Scientist: The target is ribosome-binding factor A from Chloroflexus aurantiacus: MAKHRLQQVADTMQRVLGDVIQKELKDPRVGFATVTGVEVSADLQHAKVRISVMGSPEEREAAMAALQRARGFLRKRVAEEMSYMRFVPELHLIQDTSLDYTMHMDEVFRAIQHERLVNPPKLDDEQ

The starting design is an 80-residue minibinder: SSEEKELEKLAKEMVAYAKALEEKGLDNENTIRAFVRFIRKYSIRQKKILLEALRKASPHGMPKIIYEAIKRVEEELKNQ

Modelled complex:
């Protein structure tokens, strides 16, 4: 069934993209990004990739910018991992903000950065 | 200690975030890996404090994401 095949492609892309983001992107600003969903067009030409980022608003913005800059690399890795497909979808990276309303992460991350808990050996980085 | 209190506060926010993700059906492998990667940034001492705080922050049922993240980080701490 066409719906079943599209879901299988989307599920595979989500797994592949998640692996590449976690294992292969070295930009530290990407760090706490999760692929929360992939929707693939029926013609397999476009993939909407929803990404949630845990962090302050500034960290979330930086992560999305870093991911947008890496879009070509991400597409290349999808093409290599899914070479059995005849088409390589264009990736449309979209920030998933649906969870932002339930989080108080801004205050927590700011407090940690001020106390330098995230970087213990570099507590005097900003002297 | 101030460090322990900050990690306890972080743990509560992580549990709330995990619950929100689960309510949307997003308790998948990539989400668990993101939580594990976040915890990995802490020192061994801080990891132990944070993991205990995560357990304490879940008195009425631990989210799957938190349970799996704790399990994997504890495994890593044992294997050094």
């Amino acid at each position: 069934m066409a719906k079943h095949r599209l879901q299988q492609v989307a599920d595979t892309m989500q797994r592949v993209l998640g692996d590449v983001i976690q294992k292969e992107l070295k930009d530290p600003r990407v760090g706490f990004a999760t692929v929360t969903g992939v929707e693939v067009s029926a013609d397999l030409q476009h993939a909407k990739v929803r990404i949630s980022v845990m962090g302050s608003p500034e960290e979330r913005e930086a992560a999305m910018a870093a991911l947008q800059r890496a879009r070509g690399f991400l597409r290349k890795r999808v093409a290599e991992e899914m070479s059995y497909m005849r088409f390589v979808p264009e990736l449309h990276l979209i920030q998933d903000t649906s969870l932002d309303y339930t989080m108080h992460m801004d205050e927590v991350f700011r407090a940690i950065q001020h106390e330098r808990l995230v970087n213990p050996p570099k507590l005097d980085d900003e002297q | 200690s101030s460090e322990e209190k900050e990690l306890e506060k972080l743990a509560k926010e992580m549990v709330a975030y995990a619950k929100a993700l689960e309510e949307k059906g997003l308790d998948n492998e990539n989400t668990i890996r993101a939580f594990v990667r976040f915890i990995r940034k802490y020192s061994i001492r801080q990891k132990k404090i944070l993991l205990e705080a995560l357990r304490k922050a879940s008195p009425h049922g631990m989210p799957k994401i938190i349970y799996e993240a704790i399990k994997r980080v504890e495994e890593e701490l044992k294997n050094q």

Where do they meet?

Colleague: Binder helices 1 and 2 lie against the target's strands around T34 and S52, its loop residues F32, M54 and L99, and the flanking helices that carry Q22 and M105. All structures and binding effects here are model predictions, with no assay behind them.

Scientist: What does the binder swap E13→Y do in the first trial?

Colleague: It is predicted to bind much more tightly. In helix 1, E13 lies against target H104, M105 and V108. The binder repositions, and tyrosine meets M54, Y101, M105 and F109, a nonpolar patch that probably suits a ring better than a carboxylate. Binder N30 also gains a hydrogen bond to target D19. We keep Y13.

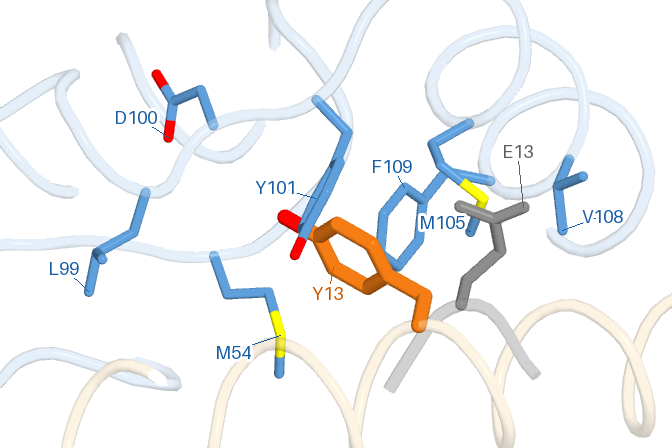
E13→Y near target M54, Y101, M105 and F109, with the old side chain gray, the new one orange and target residues blue. Each close-up shows one of several predicted models, with close polar atoms joined by dashes; a bond that most other predictions lack is treated as absent in the text.

Scientist: And A34→D, in helix 2?

Colleague: Predicted binding is weaker than for the best design so far. Both side chains touch target F32, but aspartate brings a charge there without finding a polar partner. The binder also moves, and helix 1 loses target F109 and I112. Alanine stays.

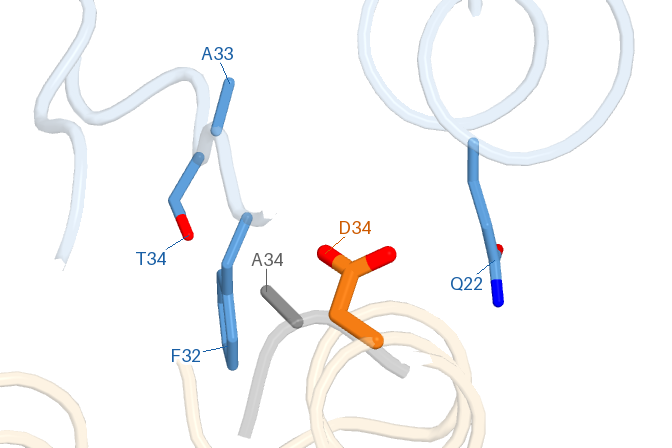
A34→D beside target Q22, F32 and T34.

Scientist: What about N30→F, in the same helix?

Colleague: That variant is expected to bind more weakly. Phenylalanine still reaches target G18 and Q22 but cannot make asparagine's hydrogen bond to D19, which may explain the cost.

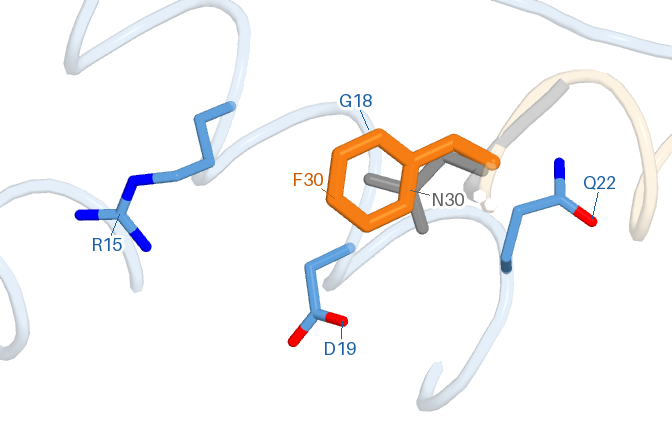
N30→F beside target G18, D19 and Q22.

Scientist: How does Y42→A fare?

Colleague: The model has it binding more weakly. This loop tyrosine rests against target I112, and alanine appears too short to make any lasting contact.

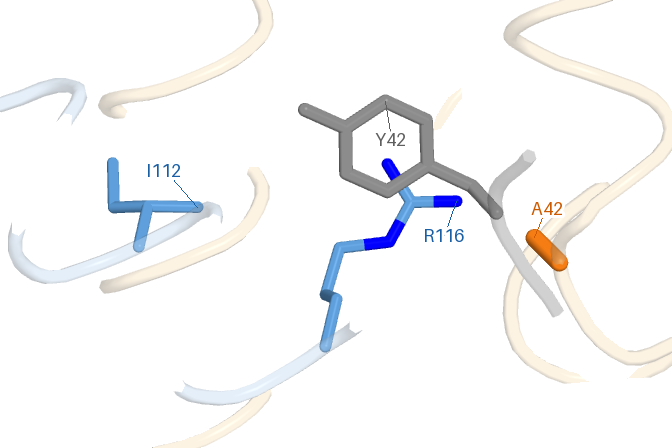
Y42→A near target I112 and R116.

Scientist: And K24→E, in helix 1?

Colleague: Weaker binding is predicted. Lysine only grazes target S98 and L99, and glutamate has no stable contact. The charge reversal could matter, but so light a contact explains little.

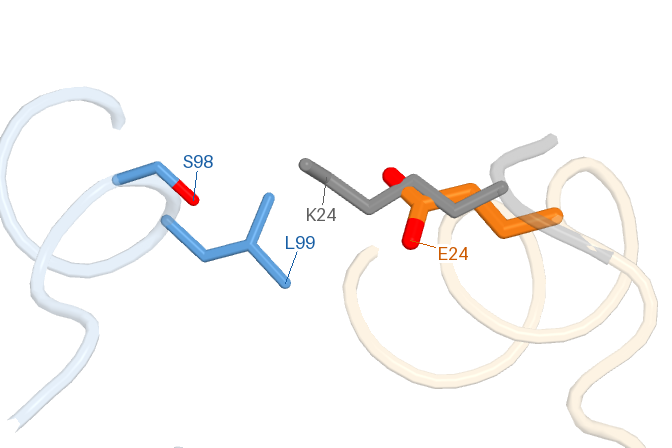
K24→E near target S98 and L99.

Scientist: What happens with Y17→F, A34→D and R37→Y together?

Colleague: The combination is predicted to bind more tightly, and all three swaps carry forward. The binder settles differently. In helix 1, position 17 gives up its hydrogen bond to target S52, while the phenylalanine nestles among F32, T34, S52, V53, M54 and Y101. Binder D34 now hydrogen-bonds to target T34. In helix 2, position 37 trades arginine's hydrogen bonds to the target backbone for tyrosine's contact with Q22 and K23.

No single swap can take the credit. A34→D was unfavorable alone, so its effect may depend on its neighbors and on how the binder sits.

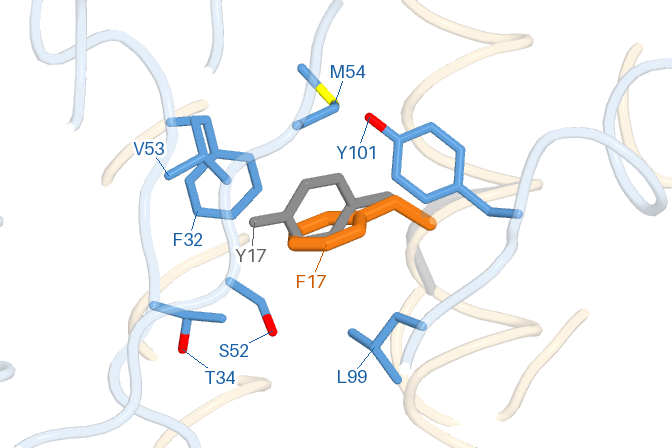
Y17→F among target F32, T34, S52, M54 and Y101, with the old binder overlaid on the new pose.

Scientist: What does F17→H do from there?

Colleague: The prediction is much weaker binding. Histidine keeps target F32, S52 and M54 and hydrogen-bonds to T34, but loses V53 and Y101. A smaller, more polar ring probably fills this largely hydrophobic pocket less well.

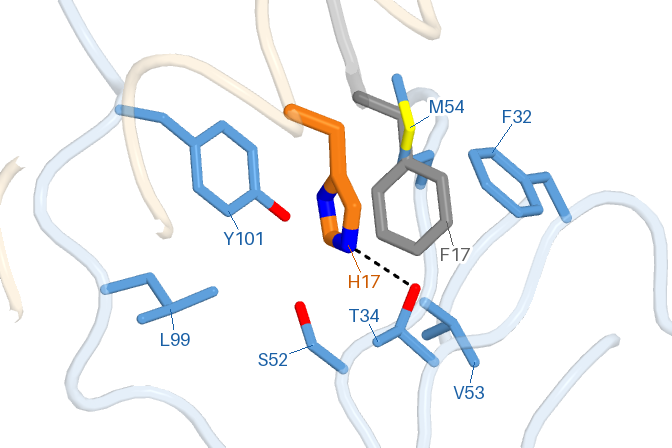
F17→H among target F32, T34, S52 and M54.

Scientist: And L21→Y, one turn along?

Colleague: It is predicted to bind far more weakly. Leucine fits against target T34 and L99, whereas with tyrosine the model cannot place the binder reliably. The ring may be too bulky, though there are no dependable contacts to confirm that.

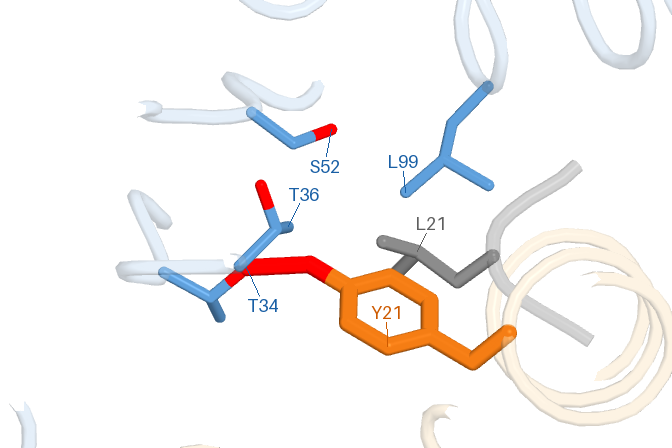
L21→Y near target T34, T36 and L99.

Scientist: How about D34→Y, F38→M and H60→I in one trial?

Colleague: Together they are expected to bind much more weakly. Beforehand, D34 hydrogen-bonds to target T34, F38 in helix 2 touches target F32 and M54, and the loop residue H60 has no persistent contact. Afterwards no convincing arrangement emerges, so the blame cannot be assigned.

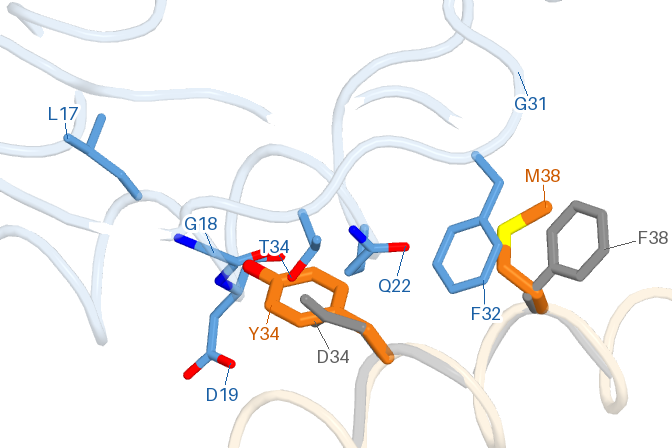
D34→Y and F38→M near target Q22, F32 and T34, with the variant overlaid on the earlier design's pose.

Scientist: What comes of F17→I?

Colleague: Far weaker predicted binding, and the binder's placement becomes uncertain. Isoleucine is hydrophobic, but its short, branched shape presumably cannot span the pocket from target F32 to Y101 as a flat ring does.

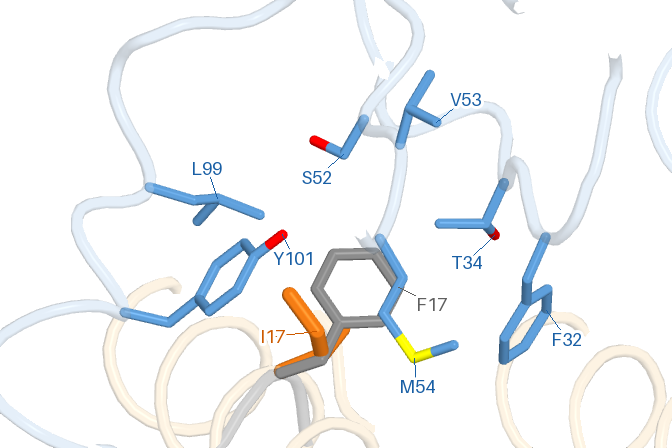
F17→I near target F32, M54 and Y101, with the variant overlaid on the earlier design's pose.

Scientist: And M14→Y, in helix 1?

Colleague: This one is modelled to bind more weakly. Either side chain touches target M54, but with tyrosine, binder F38 loses its own contact there. Flexible methionine may fit more easily, though the contacts don't settle it.

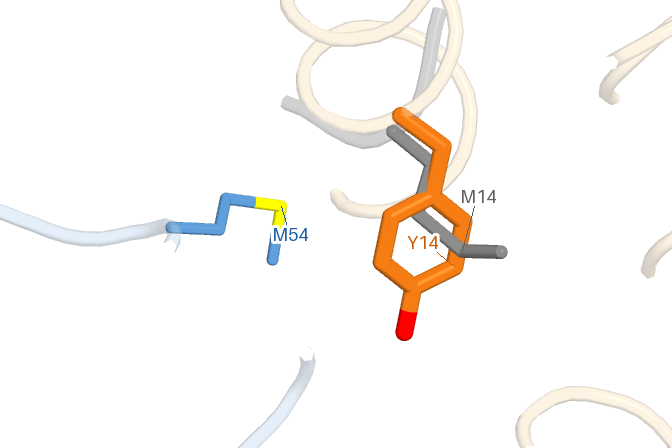
M14→Y beside target M54.

Scientist: What about H60→M?

Colleague: Predicted binding is essentially unchanged. Neither side chain engages the target from this loop, and histidine stays.

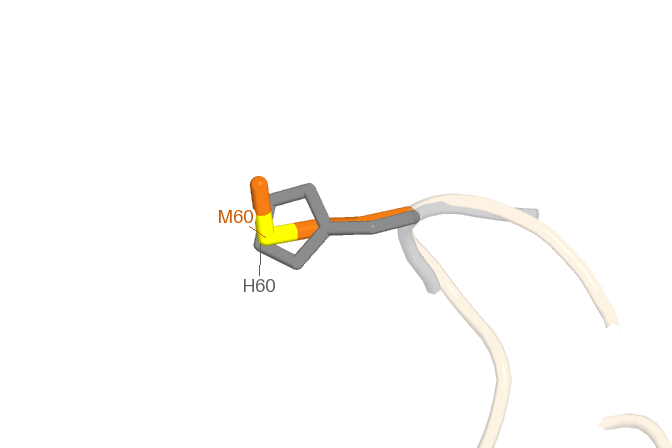
H60→M with the old binder overlaid on the new pose and no target residue close enough to draw.

Scientist: How do F17→L, L21→H and D34→N do together?

Colleague: They are predicted to bind much more weakly. Of its pocket contacts, position 17 retains only target F32 and Y101. Binder H21 stays by target T34 and L99 and adds a hydrogen bond to T34, while binder N34 loses aspartate's bond to that threonine and touches G18 and Q22. The emptier pocket is a plausible cause, but the swaps are confounded.

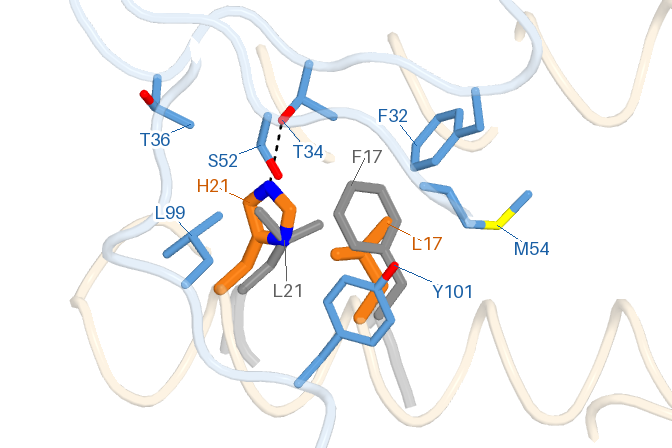
F17→L and L21→H near target F32, T34, L99 and Y101.

Scientist: And F17→L alone?

Colleague: It too binds far more weakly in the prediction, with no trustworthy placement. So this swap suffices for a large loss. With histidine and isoleucine, it suggests the pocket needs a large aromatic ring.

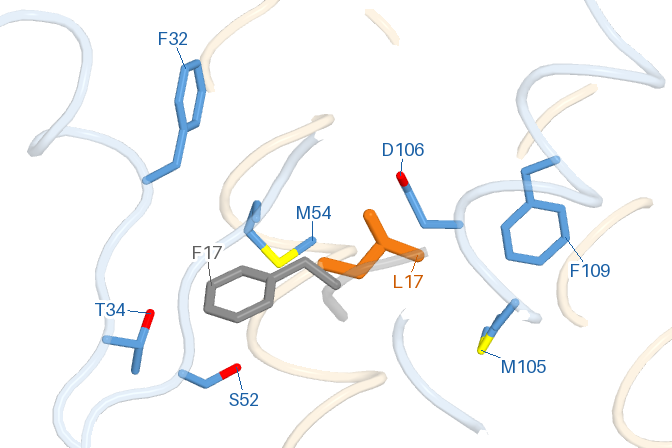
F17→L near target F32, T34, S52 and M54.

Scientist: What does E23→Q do, in helix 1?

Colleague: The variant is predicted to bind much more weakly. Glutamate hydrogen-bonds to target H104, which glutamine merely brushes. The two are nearly the same size, so the charged carboxylate is probably the better partner for histidine.

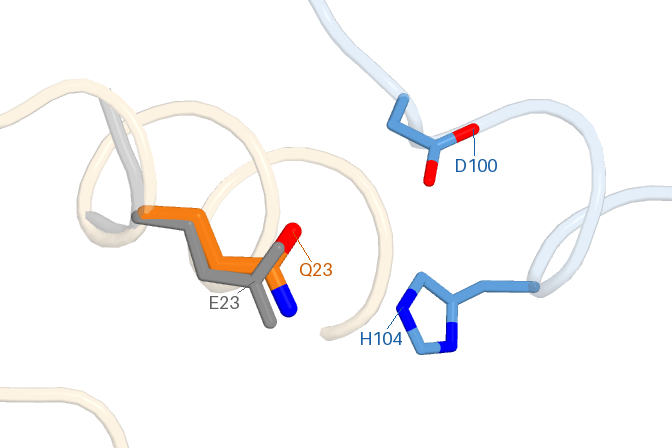
E23→Q near target D100 and H104, with the old binder overlaid on the new pose.

Scientist: And Y13→R?

Colleague: Tighter binding is predicted, so R13 joins the best design so far. Tyrosine lies against target M54, Y101 and M105. Arginine keeps M54 and forms a salt bridge with target E59. Its long stem probably supplies nonpolar contact while its tip pairs with the acid, which the original glutamate could not do.

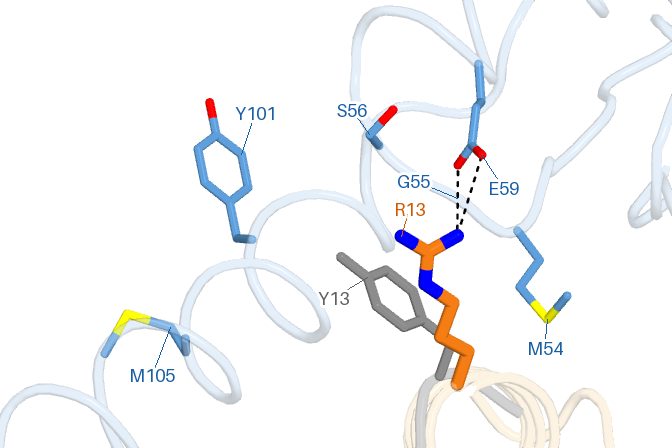
Y13→R near target M54, E59, Y101 and M105.

Scientist: What about F38→L?

Colleague: It is expected to bind more tightly, and we keep it. Both side chains touch target F32. The smaller leucine may fit there more comfortably, but the contacts show no clear reason.

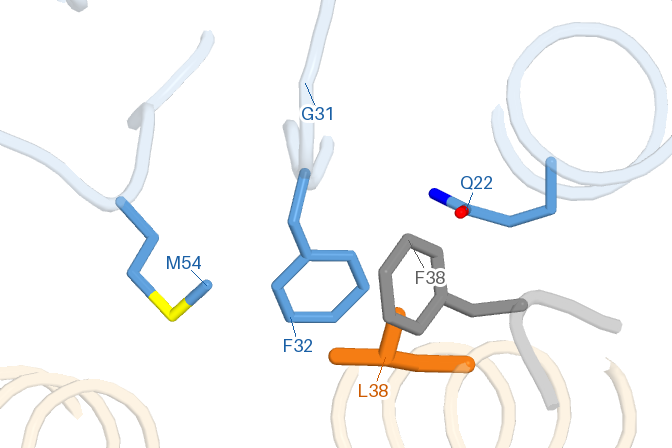
F38→L near target Q22, F32 and M54.

Scientist: Which design comes out best overall?

Colleague: The one with E13→R, Y17→F, A34→D, R37→Y and F38→L. It is predicted to bind much more tightly than the start, with a confidently modelled interface.

Its sequence is: SSEEKELEKLAKRMVAFAKALEEKGLDNENTIRDFVYLIRKYSIRQKKILLEALRKASPHGMPKIIYEAIKRVEEELKNQ

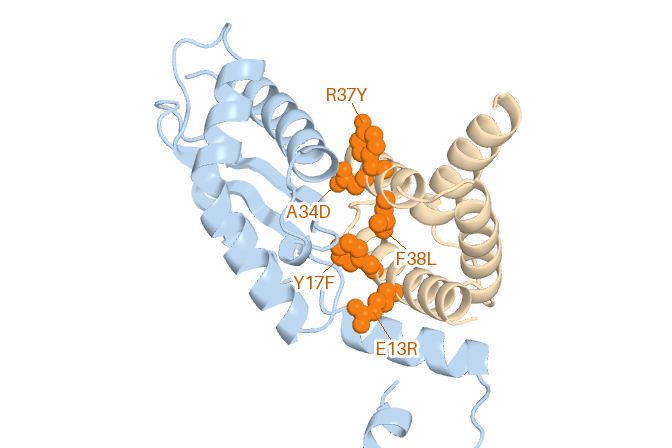
The final complex, with the target pale blue, the binder pale orange and side chains that differ from the start as orange spheres.

Scientist: So what does this target want from a binder?

Colleague: On helix 1, the predictions favor phenylalanine at 17, filling the pocket around target F32, M54 and Y101. Around it they favor leucine at 21 against target T34 and L99, methionine at 14 against target M54, and lysine over glutamate at 24. Charges do well with a partner: binder R13 with target E59, and binder E23 with target H104.

On helix 2, they favor leucine at 38 against target F32. Binder D34, bonded to target T34, and Y37, beside target Q22 and K23, are supported only as a set with F17. In the earlier arrangement, asparagine at 30 and tyrosine at 42 also do better than their replacements.

They argue against smaller or aliphatic side chains at 17, tyrosine at 14 or 21, and removing the charge at 23.